# A minibinder on the aromatic patch of Hypp4433

The binder covered a patch of strands and loops on the Hypp4433 protein of Branchiostoma lanceolatum, where aromatic side chains lay between a lysine- and arginine-bearing turn and a short charged helix.

Target sequence: MNLTLATFHYTASAAKVMECEDPPAMKFKMYHRPGAPFAGIMAYAIMDDTWVEVGWVPEKKKEEVLKMCGGRPERLIVTLKEAYVKRGYSVIKVEAVLAED

Starting binder: GILLEDVEEYLQMIKDAYPPDIEFTATAVVEDGKEYIVVIVEINGNRYELKLLEEKYKTDQAFFIDLFNRVEEIIKQNQ

The two are predicted to dock like this:
Amino acid sequence: MNLTLATFHYTASAAKVMECEDPPAMKFKMYHRPGAPFAGIMAYAIMDDTWVEVGWVPEKKKEEVLKMCGGRPERLIVTLKEAYVKRGYSVIKVEAVLAED
Amino acid sequence: GILLEDVEEYLQMIKDAYPPDIEFTATAVVEDGKEYIVVIVEINGNRYELKLLEEKYKTDQAFFIDLFNRVEEIIKQNQ
């Protein structure tokens, strides 16, 4: 599944992905933002052994992603496919696939 | 300046991120020698107009953050 991350307020941390010599490892986790009515799926880039929040899985795609992974998005293999920085916002595109048994 | 094509890409990212079916129309307008980006938001049969004066923002990032915050508030009103 190909996804464009909701990087909106994460523009600065998302832009750091472009500073890596090699594409960082990517991970999804369920995340309940304080004050939010619903949990979302946060995407992390792992840089220097630090899990850096870079954006959300689009809410429109959340149910489809959860169906793919049986409600455990950390089981997905997430690969950085494209990242670019515009003047004022960042774009991160990933592929998420279910790990084989 | 702010490029209309970048605003359109950014609005598409918002449309893809949120469950309500949202329609955006963005135009660049000059009024009284000042440059604006006008964004029409249509959601649940309701229509909203956002008029963003480009010179108000010290950086392009400030513009896009404010645009997102205004659109997010409209979405919250329509939940």

All structures and outcomes here came from computer prediction, and none was measured. Each trial was built on the reference, meaning the best design up to that point, and compared with it. Replacements always refer to the binder.

## The first helix and the aromatic patch

Trial 1 made E9Y and Y10I, and the predicted hold on the target was far looser. In the first helix, E9 had hydrogen-bonded to target Y84 and Y89, while Y10 lay against target F8 and Y89. The variant had no reliable pose, so losing the carboxylate, the ring or both could have been responsible.

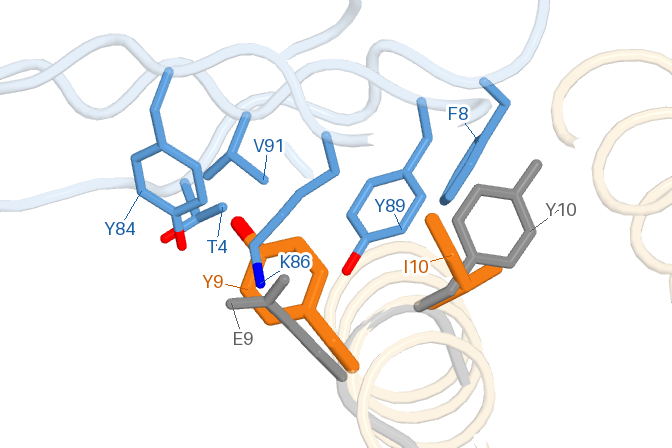
E9Y and Y10I overlaid on the earlier pose near target F8, Y84 and Y89, with old side chains gray, new ones orange and target residues blue. Only one of the repeated predictions is pictured each time, with dashes for its possible hydrogen bonds; only those that persist from model to model count as bonds in the text.

Trial 2, A17K with Q61T, fell into a much poorer predicted affinity class. A17 had nestled against target F8 and P58, its backbone bonded to those of target E59 and K60, whereas Q61 was peripheral. No dependable pose emerged, and I suspected that lysine was too long for so close an approach.

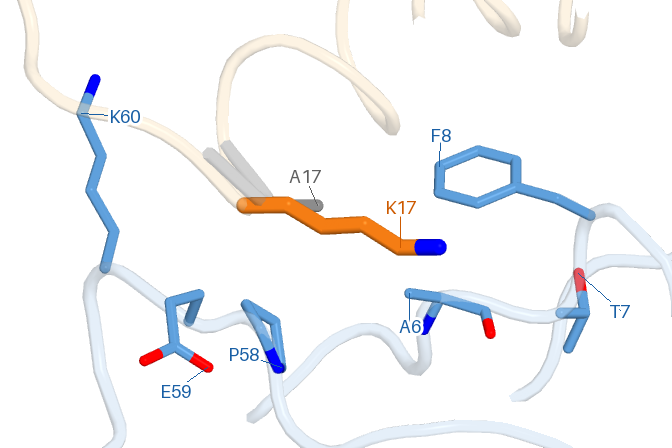
A17K overlaid on the earlier pose beside target F8, P58, E59 and K60.

In trial 3, Y10F with A17E, predicted affinity went down. The placement was uncertain. Phenylalanine preserved the ring at position 10, so the likelier problem was a charged glutamate pressed toward target F8 and E59.

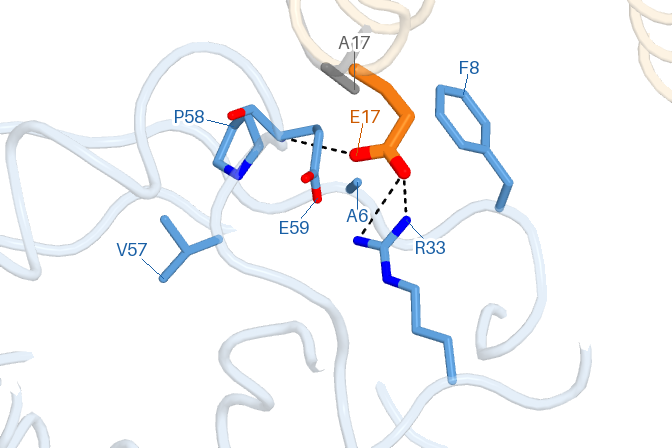
A17E among target F8, P58 and E59.

Carrying Q12E and A17S in trial 4, the binder was severely impaired in predicted binding. Q12 had made no consistent contact, which again pointed to position 17. Perhaps even a hydroxyl was unwelcome beside target F8, though no firm pose was available to check.

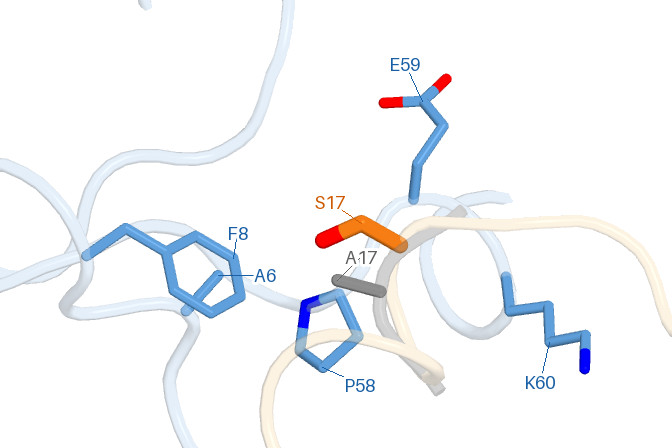
A17S overlaid on the earlier pose near target F8 and P58.

Trial 5 put E9R, Y10R, P20D and I65T on the binder, and modelled binding was far down, with no settled pose. P20 and I65 had only grazed the target. The arginines seemed more suspect, since they replaced well-connected residues and added positive charge near target K86.

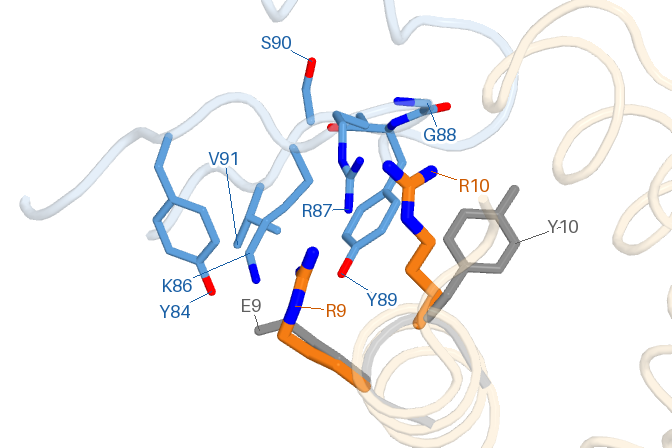
E9R and Y10R overlaid on the earlier pose near target Y84, K86 and Y89.

## The polar rim

In trial 6, D60S with Q61S, the predicted hold was neither firmer nor looser. In the second helix, S60 touched target R87 as aspartate had, and S61 still brushed target G88. Binder A17 lost contact with target P58. This edge apparently tolerated small polar residues, but the starting design remained the reference.

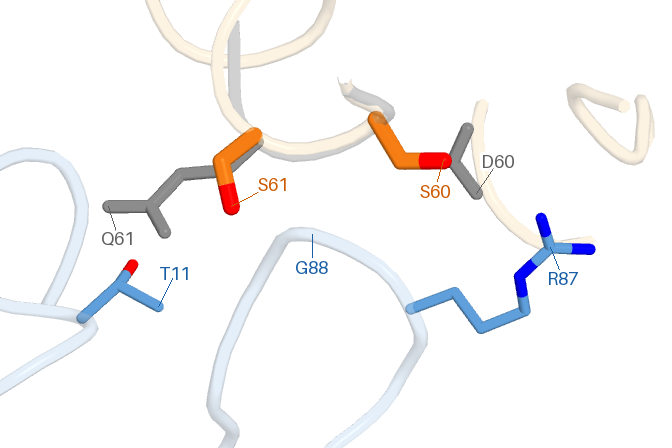
D60S and Q61S beside target T11, R87 and G88.

Trial 7, D6E with Y18E, badly compromised the predicted affinity. D6 had formed a salt bridge with target K86 and lain against Y89, while Y18, in the loop after the first helix, had skimmed target F8 and K60. Without a trustworthy pose, I could not separate lengthening the acid from trading a ring for a charge.

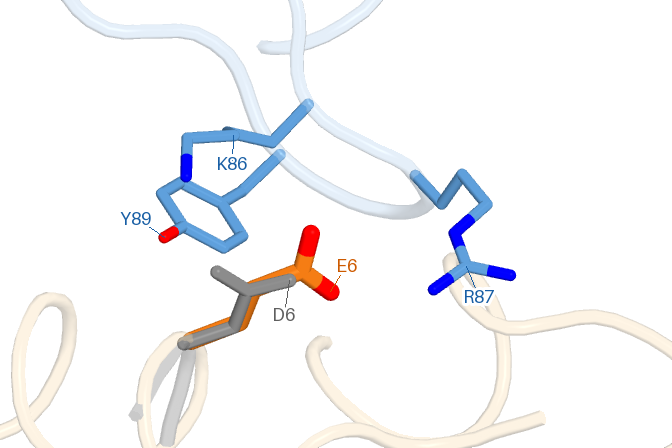
D6E overlaid on the earlier pose near target K86, R87 and Y89.

In trial 8, D16E with N69D, predicted affinity went up, and both were carried forward. E16 stayed in light contact with target P58 and K60, D69 kept asparagine's hydrogen bond to target H9, and binder A17 lost its contact with P58. These contacts did not explain the gain. Glutamate's greater helix propensity, or a carboxylate partner for histidine, might have helped.

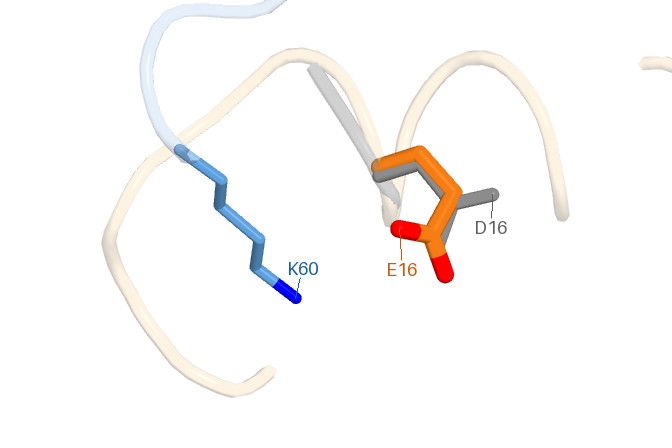
D16E near target K60.

## Along the first helix and its adjoining loop

Carrying M13W and P19Q in trial 9, the binder was greatly impaired in expected binding. M13 had fitted against target F8 and Y89, and P19 against target E59. The variant could not be placed reliably. A bulky indole may have crowded the interface, or removing proline may have loosened the loop.

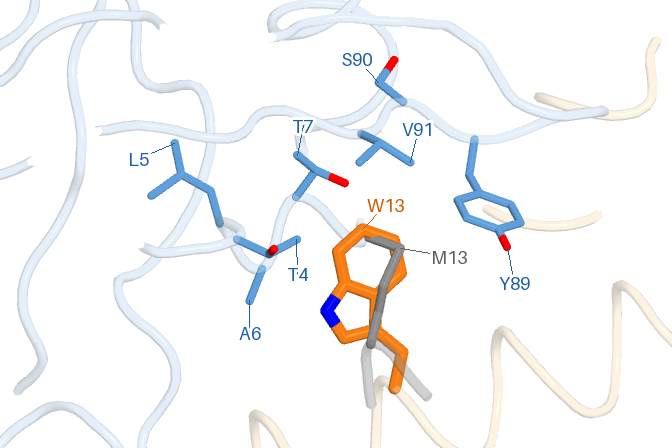
M13W near target A6, Y89 and V91.

Trial 10 put Y18F and V71A on the binder, and predicted binding was up, making this the reference. Y18 had only brushed target R33 and K60, whereas F18 rested against target W56. Position 71 had no consistent contact either way, and binder E72 lost a salt bridge to target R33. Dropping the hydroxyl plausibly suited the tryptophan surface, although V71A could have contributed indirectly.

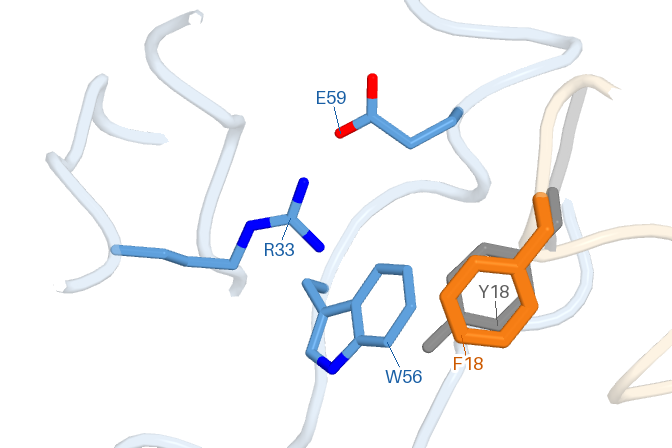
Y18F with target R33, W56 and E59.

In trial 11, M13R with D60E, the modelled hold was far looser and the pose unresolved. D60 had by then been forming a salt bridge with target R87, which glutamate could in principle retain. Putting a charge where methionine met target F8 and Y89 looked more costly.

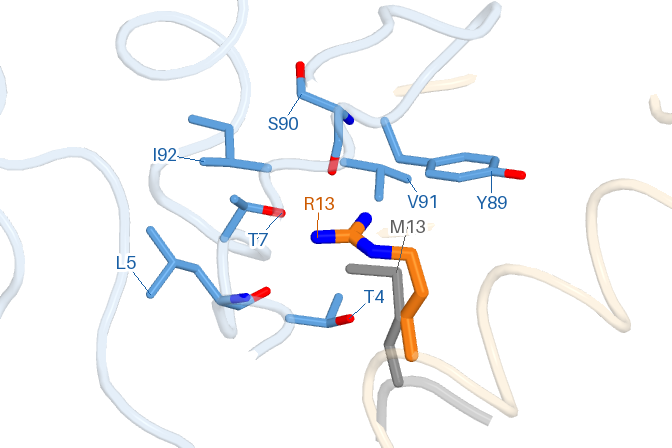
M13R overlaid on the earlier pose near target T7, Y89 and V91.

Trial 12, E9D with D60P, dropped to a much lower predicted affinity class, without a credible pose. Aspartate may have been too short for E9's hydrogen bonds to target Y84 and Y89. Proline also removed the charge facing target R87 and could have distorted the second helix.

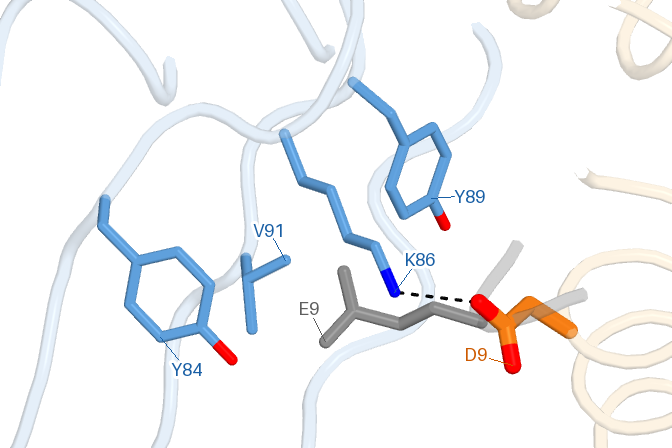
E9D near target Y84, K86 and Y89.

In trial 13, with E9R, Y10H, K15E and D60N, predicted affinity went down sharply. No convincing pose remained. K15 had bonded to target K60 through its backbone, and D60N sat at the rim, so I leaned toward the charge reversal at 9 and the smaller, more polar ring at 10.

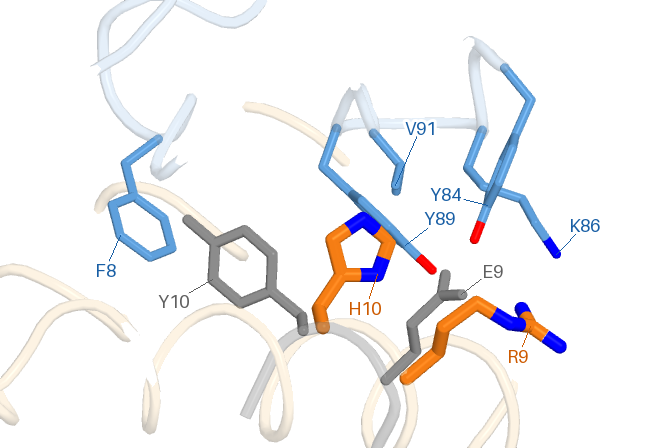
E9R and Y10H overlaid on the earlier pose near target F8, K86 and Y89.

Carrying A17R, D21M, F64Y and I65A in trial 14, the binder was heavily impaired in computed binding. F64 had lain against target G88 and Y89, while D21 and I65 were marginal. The pose was indeterminate, but arginine seemed a poor fit for alanine's place against target F8 and W56.

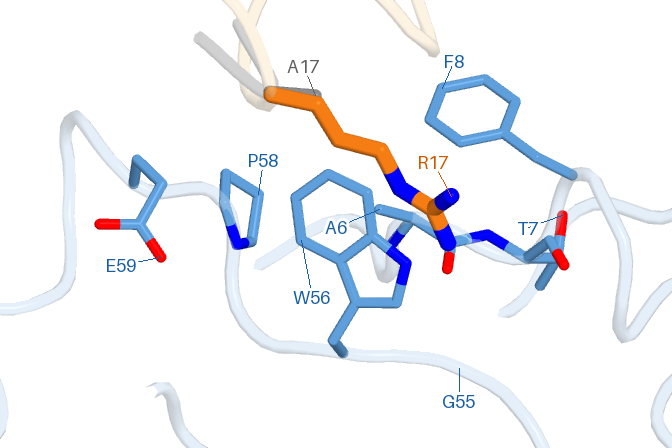
A17R overlaid on the earlier pose among target F8, W56 and E59.

Trial 15 put E9Q, Y10K, E16Q and A17R on the binder, and predicted binding was far down. The variant found no secure pose. It removed acids near target K86 and K60 and placed long cations at positions that had met target F8, leaving several plausible causes.

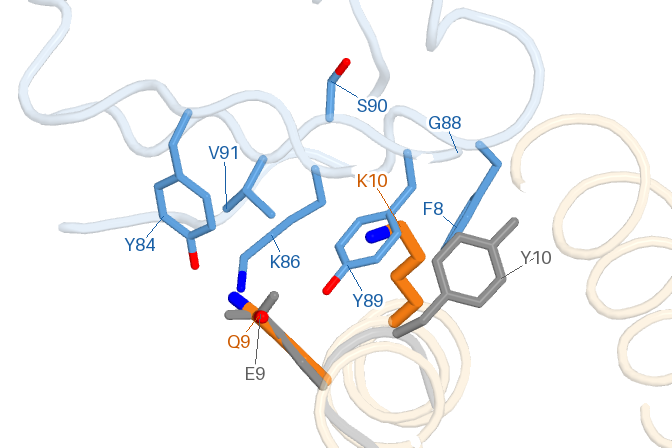
E9Q and Y10K overlaid on the earlier pose near target F8, Y84 and Y89.

## The second helix and the binder's N-terminus

In trial 16, with L3Y, P20Q, D60N and F64Y, the predicted hold was firmer, and all were carried forward. Y3 reached target R87, which leucine had not consistently touched, and the backbone of Q20 bonded to target K60. N60 exchanged the salt bridge for a hydrogen bond to the R87 backbone, and Y64 kept the contacts with target G88 and Y89.

Elsewhere, binder D6 gained a salt bridge to R87, the Y10 backbone bonded to Y89, and I65 settled against target H9, while D6 and E9 gave up some contact with Y89. Closer engagement of R87 may have helped, but no replacement could be credited alone. Evidently D60N and F64Y were tolerable here, which cast more suspicion on their partners in trials 13 and 14.

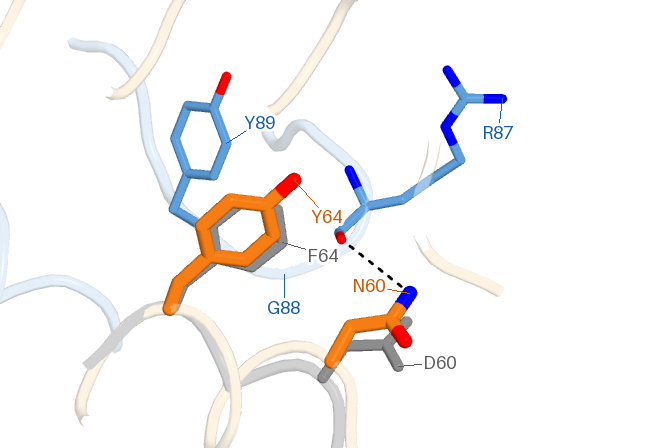
F64Y and D60N beside target R87, G88 and Y89.

Trial 17, Y10F with F68L, compromised the predicted affinity. F10 kept the tyrosine's contacts, but L68 touched only target F8, where phenylalanine had also reached H9 and W56. Binder I65 and D69 lost H9 too, although M13 gained target A6. The smaller side chain at 68 seemed the likelier cause.

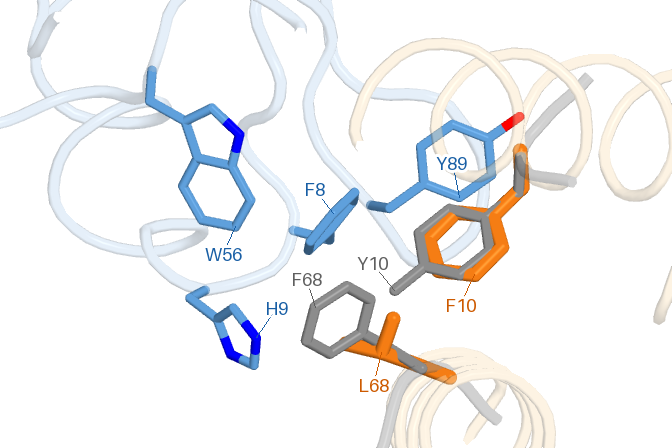
Y10F and F68L with target F8, H9, W56 and Y89.

## What the surface favored

The best design came from trial 16 and carried L3Y, D16E, Y18F, P20Q, D60N, F64Y, N69D and V71A. It was predicted to bind far better than the start, with a confidently modelled interface.

Final binder: GIYLEDVEEYLQMIKEAFPQDIEFTATAVVEDGKEYIVVIVEINGNRYELKLLEEKYKTNQAFYIDLFDRAEEIIKQNQ

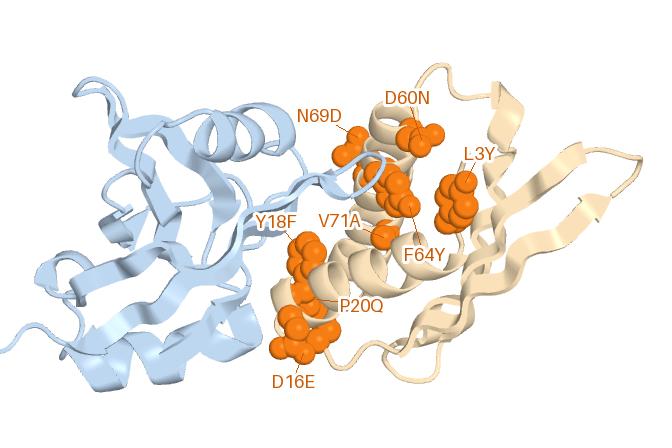
The final complex, with the target pale blue, the binder pale orange and side chains differing from the start as orange spheres.

The predictions favored a hydrophobic center over target F8, W56 and Y89: aromatic rings at binder positions 10, 64 and 68, methionine at 13, isoleucine at 14 and a small alanine at 17. Around it, they favored D6 and E9 facing target K86, Y3 and a polar residue at 60 beside target R87, and D69 at target H9. Binder residues 15 to 20 met target E59 and K60 largely through backbone hydrogen bonds, with phenylalanine preferred at 18, although its W56 contact did not persist in the final model.

Since replacements always came in groups, the cautions were inferences. The predictions argued against anything larger or more polar at 17, extra bulk or charge at 13, changing E9, putting cations at 10, and shrinking the ring at 68.